# Recognition of an ECF sigma factor by a nanobody

A surface that mixes aliphatic side chains, charged groups and exposed backbone poses a problem of balance: burying hydrocarbon is favorable, but a polar group stripped of water needs a new partner. The target here, an actinomycete RNA polymerase sigma-24 subunit of the ECF subfamily, presents such a surface to a 116-residue nanobody.

Target sequence: MKVPAFPPDGSGFDAFVRQSAAGLLRLGNILTLDRAAAEDLAQETLIRVGLAWPRLRADGNPVGYAQRTMTNLFLNQRRRRRPVPIGTIPEIAREDTALAAVDSTATVRRILASLPPKQRAVIALRYVADLSDDEIGRLLDCAPATVRSQLSRGLSRLRATLTTEG

Starting nanobody: QVQLQESGGGLVQAGGSLRLSCVASGRISSDNAMVWFRQAPGKERKFVAAIIFEIEIYAESVKGRFTISRDNAKNTVHLQMNSLKPEDTAVYYCHSVRLGGFEGYWGKGTQVTVSS

Backbone model:
Amino acid sequence: MKVPAFPPDGSGFDAFVRQSAAGLLRLGNILTLDRAAAEDLAQETLIRVGLAWPRLRADGNPVGYAQRTMTNLFLNQRRRRRPVPIGTIPEIAREDTALAAVDSTATVRRILASLPPKQRAVIALRYVADLSDDEIGRLLDCAPATVRSQLSRGLSRLRATLTTEG
Amino acid sequence: QVQLQESGGGLVQAGGSLRLSCVASGRISSDNAMVWFRQAPGKERKFVAAIIFEIEIYAESVKGRFTISRDNAKNTVHLQMNSLKPEDTAVYYCHSVRLGGFEGYWGKGTQVTVSS
């Protein structure tokens, strides 16, 4: 899907997209664990940033707005409907112990898929988006202590994750 | 594009130790997962250990005996293998996964042989 045309306020938005799209796609990939879903999420995010651009250009934090928008779209999608079955992660990675040699990322995807969505979001914001506990708290509308708790639980879950044989 | 080179394999007696190293030619950052796999003759590659973000993850068969670590300044990942058993005999492969796009790269492997 193409990014739709925006009003002729071209000052800065095209540059923002060029500078930020890769980072947003990286965040989307960690959140969704599926390239197509990550691309769709990034495109929806950029559409919403574009619609808000006149305000964001004046107020000066479009990167933060984009990160918040993407994360909320992801989390709201998980809350509003039954989560798409783990099959939005490539089914080969979940069901097939004889993984194809070309799917070299399946084990890492499975490990990350073990995280509840909120914990994966906090971890992605911390380690991929490089945000502090305070910044994540403002983004998710929760106290920094809650961010630290979610981060600690997510990291503990990763430590406890074991790759089962078959 | 990342190229990976493993070293440190060899022959060791059961109960002994080896330290494997994996040097990356491209920059390795916090959004790269580094993974060790092993493959015994006639078997599939099996997960051994990973470091994702700053978290170490181990297969049950090696937990407590093996330690994975990362030195980002040197673009190097290590696997310290203690209390080795004949069952640990395999070719050990280093694997890098860039989390932002899930691009995976493999090293050529290093042989570990544990004699009884």

All structures and outcomes are computed predictions, unconfirmed by experiment. Numbering runs sequentially along each chain rather than by an antibody scheme. Every substitution is made in the working design, the best nanobody so far.

## 1. Phe102→Leu

Under Phe102→Leu, predicted affinity moves sharply downward. The CDR3 phenylalanine lies against target Asn29, Leu33, Thr105, Arg109 and Leu112, whereas the smaller leucine meets only Asp34. The nanobody shifts and its CDR2 loses contact with target Ile111, suggesting that the ring anchors this pose. Phe102 stays.

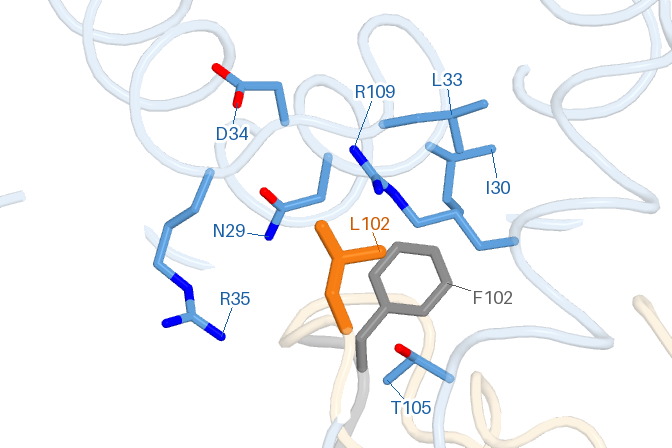
Phe102→Leu near target Asn29, Leu33, Asp34 and Arg109, with the old side chain gray, the new orange and target residues blue. Throughout, dashed lines are the polar contacts of just the one model drawn; only those that persist from model to model count as bonds in the text.

## 2. Asp31→Trp, Gly101→His, Gly104→Thr

Together, Asp31→Trp, Gly101→His and Gly104→Thr weaken predicted binding. In CDR3, His101 reaches target Arg26, but Thr104 only grazes Thr105, and Trp31 in CDR1 finds no steady partner. The pose shifts, parting binder Ala33 from target Val108. The added bulk apparently returns too little, and the set is dropped.

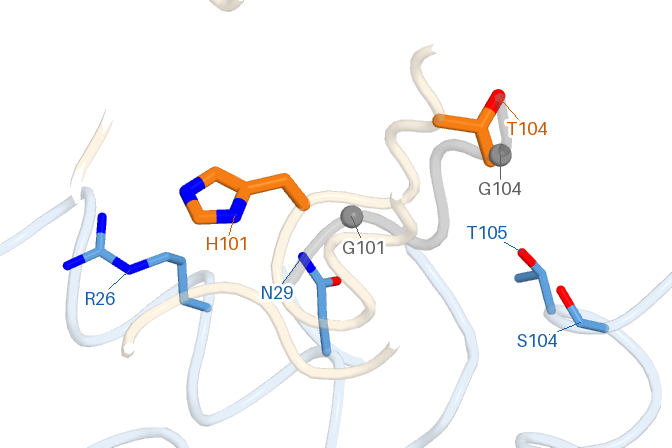
Gly101→His and Gly104→Thr with target Arg26, Asn29, Ser104 and Thr105.

## 3. Asp31→Gly, Phe53→Tyr, Gly100→Phe

For the modelled complex, combining Asp31→Gly, Phe53→Tyr and Gly100→Phe is a strongly affinity-reducing change. Beforehand, Phe53 in CDR2 rests on target Leu112, Ile123 and Tyr127, and the Gly100 backbone hydrogen-bonds to Asn29. The variant cannot be placed reliably, so contacts cannot explain the loss. It is discarded.

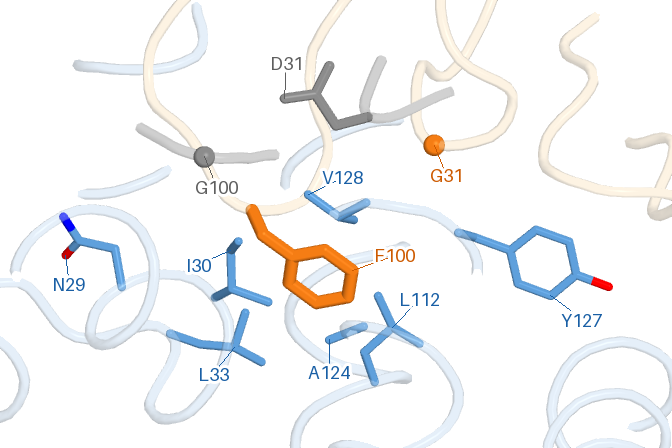
Gly100→Phe and Asp31→Gly with target Asn29, Ile30, Tyr127 and Val128.

## 4. Ser30→Gly, Gly100→Asp

Ser30→Gly with Gly100→Asp leaves the nanobody about as good a binder in prediction. CDR1 gives up the hydrogen bond from Ser30 to the backbone of target Tyr127, while Asp100 keeps the bond to Asn29 and adds contact with Arg26. Gain and loss may cancel, and neither substitution is kept.

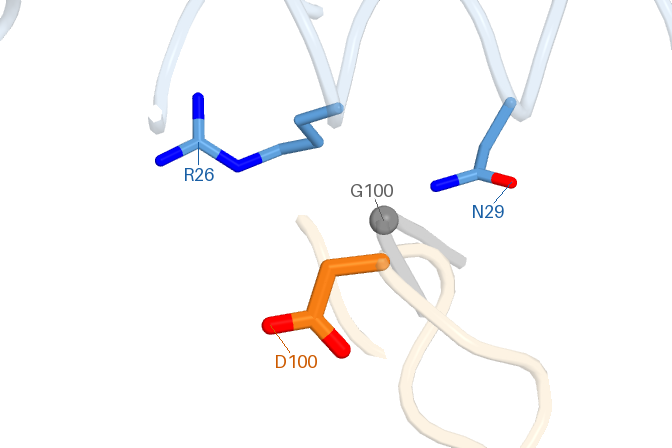
Gly100→Asp beside target Arg26 and Asn29.

## 5. Glu54→Asp, Ile57→Ala, Gly100→Ala

Under Glu54→Asp, Ile57→Ala and Gly100→Ala, computed affinity hardly moves. In CDR2, Asp54 gains a hydrogen bond to target Tyr127, and position 57 exchanges Ile111 and Leu158 for Leu162. Ala100 meets target Arg26 but loses the bond to Asn29. These trades appear to balance, and the working design stands.

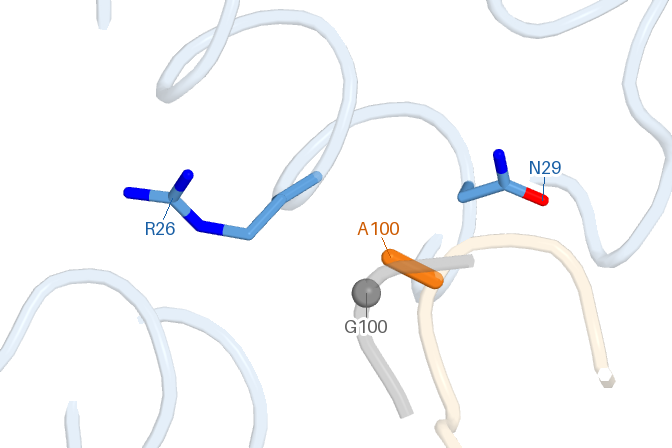
Gly100→Ala beside target Arg26 and Asn29.

## 6. Glu54→Leu

Glu54→Leu weakens predicted binding. Glutamate lies against target Tyr127, which the branched leucine merely brushes. Since aspartate is tolerated within the trial 5 combination, a polar group may suit this tyrosine better than extra hydrocarbon. Glu54 is retained.

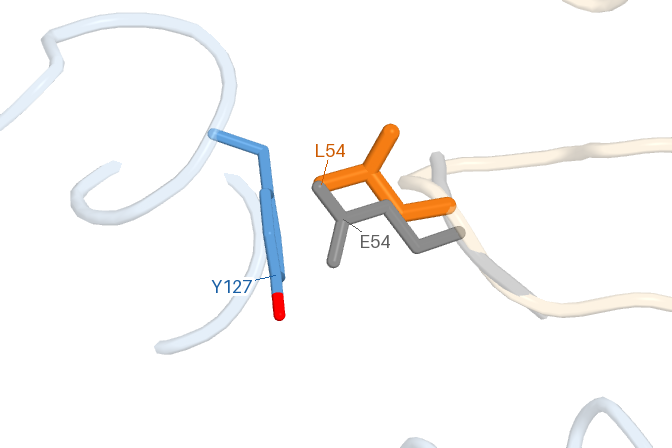
Glu54→Leu beside target Tyr127.

## 7. Phe102→Tyr

In the modelled complex, Phe102→Tyr is an affinity-reducing change. Tyrosine hydrogen-bonds to target Arg109 and the Arg35 backbone, but leaves Asn29, Leu33, Thr105 and Leu112 as the pose shifts. The new bonds seem not to repay the lost packing, and phenylalanine remains.

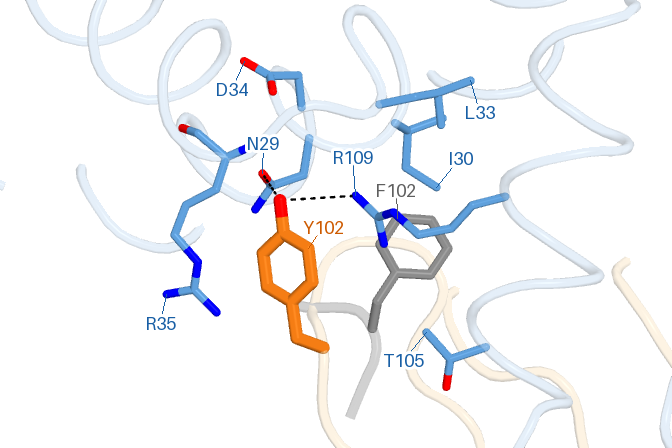
Phe102→Tyr among target Asn29, Leu33, Arg35 and Arg109.

## 8. Glu56→Leu, Phe102→Leu, Glu103→Gly

Glu56→Leu, Phe102→Leu and Glu103→Gly leave a much weaker predicted binder. Binder positions 56 and 103 hardly engage the target before or after. Leu102 only skims target Arg35, and the pose moves. Loss of the ring's contacts is the likeliest cause, as in trial 1. Nothing is carried forward.

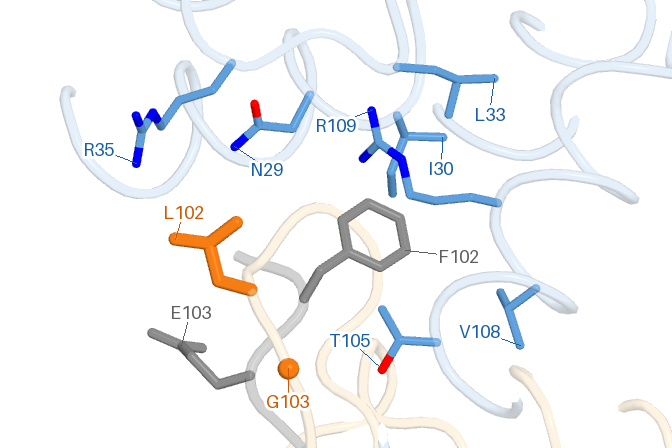
Phe102→Leu and Glu103→Gly with target Leu33, Arg35, Thr105 and Arg109.

## 9. Ile55→Leu, Val97→Glu, Phe102→Leu

Under Ile55→Leu, Val97→Glu and Phe102→Leu, predicted affinity moves upward. Where Val97 in CDR3 simply touches target Thr105 and Val108, glutamate hydrogen-bonds to the backbone of Thr107, Val108 and Arg109. These residues begin a helix, where unpaired amide NH groups suit a carboxylate.

In the shifted pose, Leu102 fits against target Asn29, Leu33, Asp34, Arg35 and Arg109, while Leu55 keeps Leu155 but releases Leu158 and Arg159. Helix capping may favor a pose that accommodates Leu102, although no substitution is isolated here. All three enter the working design.

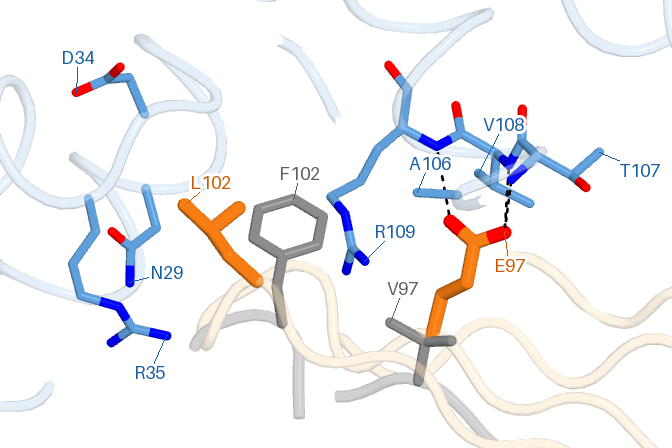
Phe102→Leu and Val97→Glu with target Arg35, Thr107, Val108 and Arg109.

## 10. Gly104→Asp

Gly104→Asp improves predicted binding. The CDR3 glycine scarcely reaches target Arg109, whereas aspartate forms a salt bridge with it. That attraction apparently outweighs both the nearby negative charge of target Asp103 and a lost contact between framework Phe37 and target Thr107. Asp104 is adopted.

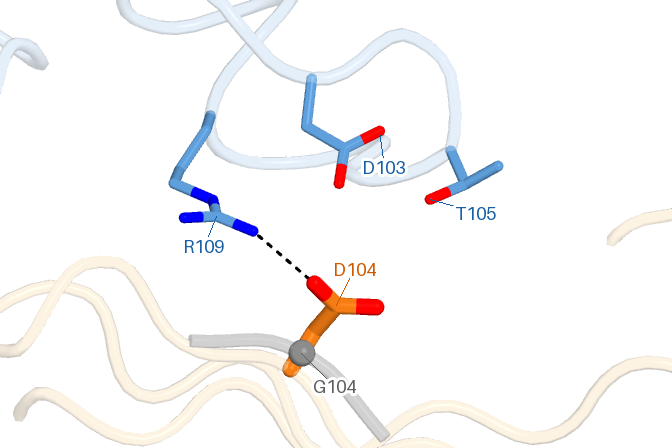
Gly104→Asp with target Asp103, Thr105 and Arg109.

## 11. Asp31→Phe, Leu102→Met

For the computed complex, Asp31→Phe with Leu102→Met is a strongly affinity-reducing change. Phe31 gains packing against target Arg26 and Val128. Met102, however, only grazes Arg109, surrendering leucine's packing and its backbone hydrogen bonds to Arg35 and Arg109. The flexible methionine may seat CDR3 poorly, though either substitution could contribute. Both are dropped.

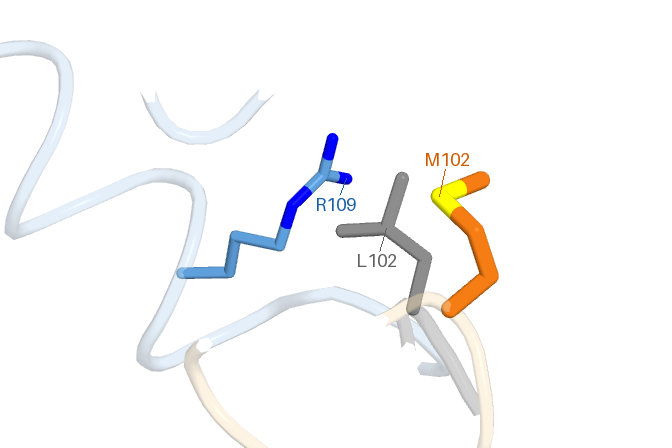
Leu102→Met beside target Arg109, with the old binder laid onto the new pose.

## 12. Asp31→Asn, Glu97→Val

Asp31→Asn and Glu97→Val leave the nanobody a much weaker binder in prediction. Asn31 touches target Val128. Valine still meets Val108 but cannot reproduce glutamate's hydrogen bonds to the helix backbone or its salt bridge with Arg109, and the pose shifts. This supports the capping interpretation without isolating it. The working design is unchanged.

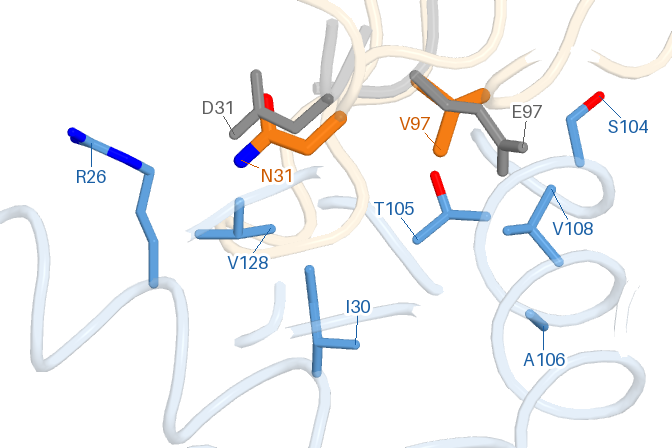
Glu97→Val and Asp31→Asn with target Thr105, Ala106, Val108 and Val128.

## 13. Leu55→Tyr

Under Leu55→Tyr, expected affinity moves downward. The tyrosine keeps contact with target Leu155 and adds packing and a hydrogen bond to Tyr127. Meanwhile, binder Ser30 loses its bond to that residue's backbone, and binder Phe53 leaves target Leu158. The larger ring may displace its neighbors, and Leu55 stays.

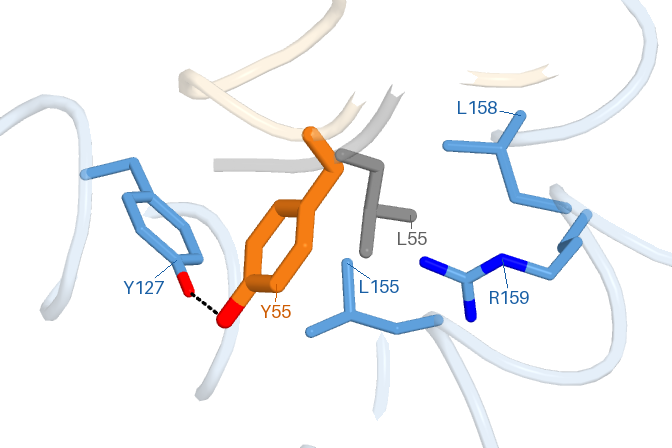
Leu55→Tyr among target Tyr127, Leu155, Leu158 and Arg159.

## 14. Glu56→Gln, Gly100→Gln

Glu56→Gln with Gly100→Gln weakens modelled binding. Gln100 preserves the backbone bond to target Asn29 and reaches Arg26, but CDR2 position 56 loses its backbone bond to Arg159. Removing a negative charge near that arginine may be responsible. Neither substitution is kept.

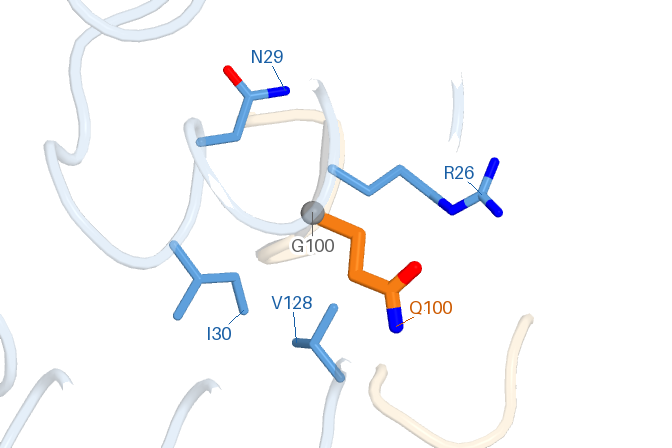
Gly100→Gln with target Arg26, Asn29, Ile30 and Val128.

## 15. Leu99→Gly

In the predicted complex, Leu99→Gly is an affinity-reducing change. This CDR3 leucine spans target Ile30, Val108, Arg109 and Leu112, while glycine makes only glancing contact with Asn29 and Ile30. Binder Gly100 and Gly101 also lose backbone hydrogen bonds, so leucine probably both fills a largely nonpolar patch and steadies the loop. It is retained.

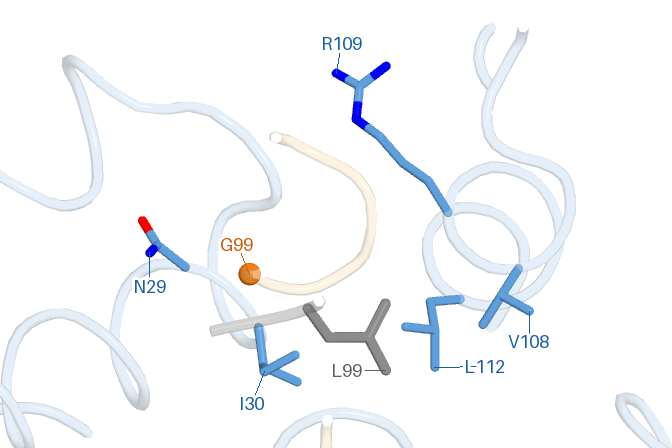
Leu99→Gly among target Ile30, Val108, Arg109 and Leu112.

## 16. Gly100→Ala, Gly101→Glu

Gly100→Ala and Gly101→Glu leave a stronger predicted binder. Ala100 settles against target Arg26 and Val128, and Glu101 forms a salt bridge with Arg26. Their backbone bonds to Asn29 and Arg35 persist, though binder Ser30 loses its bond to target Tyr127. The pair seems to add side-chain contacts without disturbing CDR3, and both are adopted, their separate shares unknown.

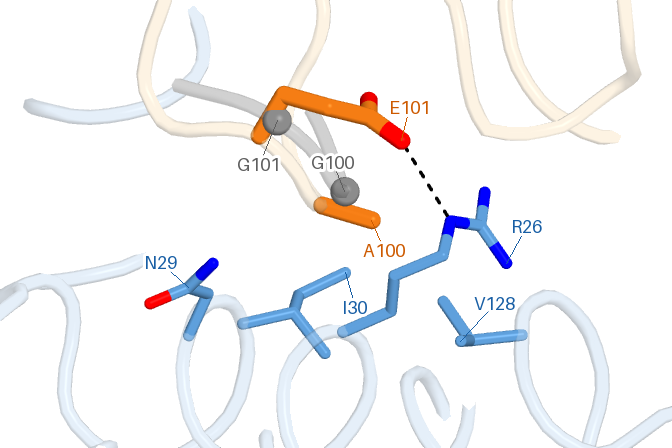
Gly100→Ala and Gly101→Glu with target Arg26, Asn29, Ile30 and Val128.

## 17. Ala33→Ser, Phe53→Tyr, Leu99→Asp

Under Ala33→Ser, Phe53→Tyr and Leu99→Asp, predicted affinity moves steeply downward. All three add polarity at largely nonpolar contacts: Ala33 touches target Val108, Phe53 meets Ile123, Tyr127, Leu155 and Leu158, and Leu99 covers the patch around Ile30 and Leu112. Desolvation is a plausible cost, but the variant yields no dependable pose to examine. It is discarded.

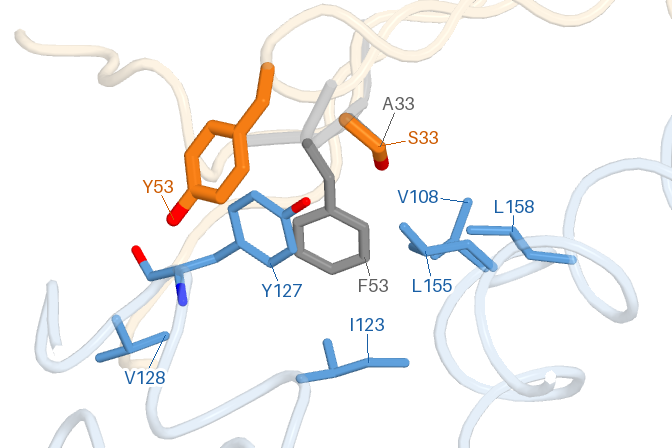
Phe53→Tyr and Ala33→Ser, laid onto the earlier design's pose, with target Val108, Ile123, Tyr127 and Leu158.

## The resulting design

The best design is that of trial 16, predicted to bind far better than the starting nanobody. It carries Ile55→Leu, Val97→Glu, Gly100→Ala, Gly101→Glu, Phe102→Leu and Gly104→Asp.

Final sequence: QVQLQESGGGLVQAGGSLRLSCVASGRISSDNAMVWFRQAPGKERKFVAAIIFELEIYAESVKGRFTISRDNAKNTVHLQMNSLKPEDTAVYYCHSERLAELEDYWGKGTQVTVSS

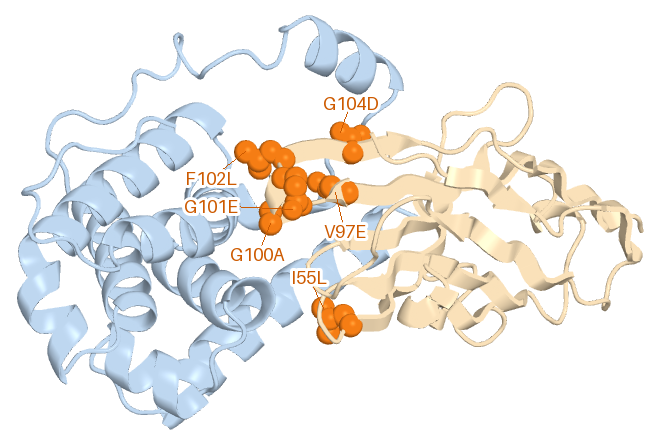
The final complex, with the target pale blue, the binder pale orange and side chains that differ from the start as orange spheres.

## What the target asks of a binder

The predictions favor CDR3 carboxylates with definite partners: Glu97 at the start of the target helix at Thr107, Asp104 opposite target Arg109, and Glu101 opposite target Arg26. Of these, only Asp104 is tested alone. In CDR2, they favor keeping Glu54 beside target Tyr127 and, less certainly, Glu56 near Arg159.

Nonpolar packing comes from binder Leu99 between target Ile30 and Leu112, Phe53 and Leu55 around target Leu155, and small alanines at binder positions 33 and 100. Position 102 depends on context: phenylalanine is favored in the starting pose, and leucine succeeds only in designs that also carry Glu97 and Leu55.

The predictions disfavor removing the Leu99 side chain, placing tyrosine at 55 or 102, and combinations that make the nonpolar contacts polar or remove the helix cap. An added hydrogen bond appears to be a poor bargain when it displaces contacts that already fit.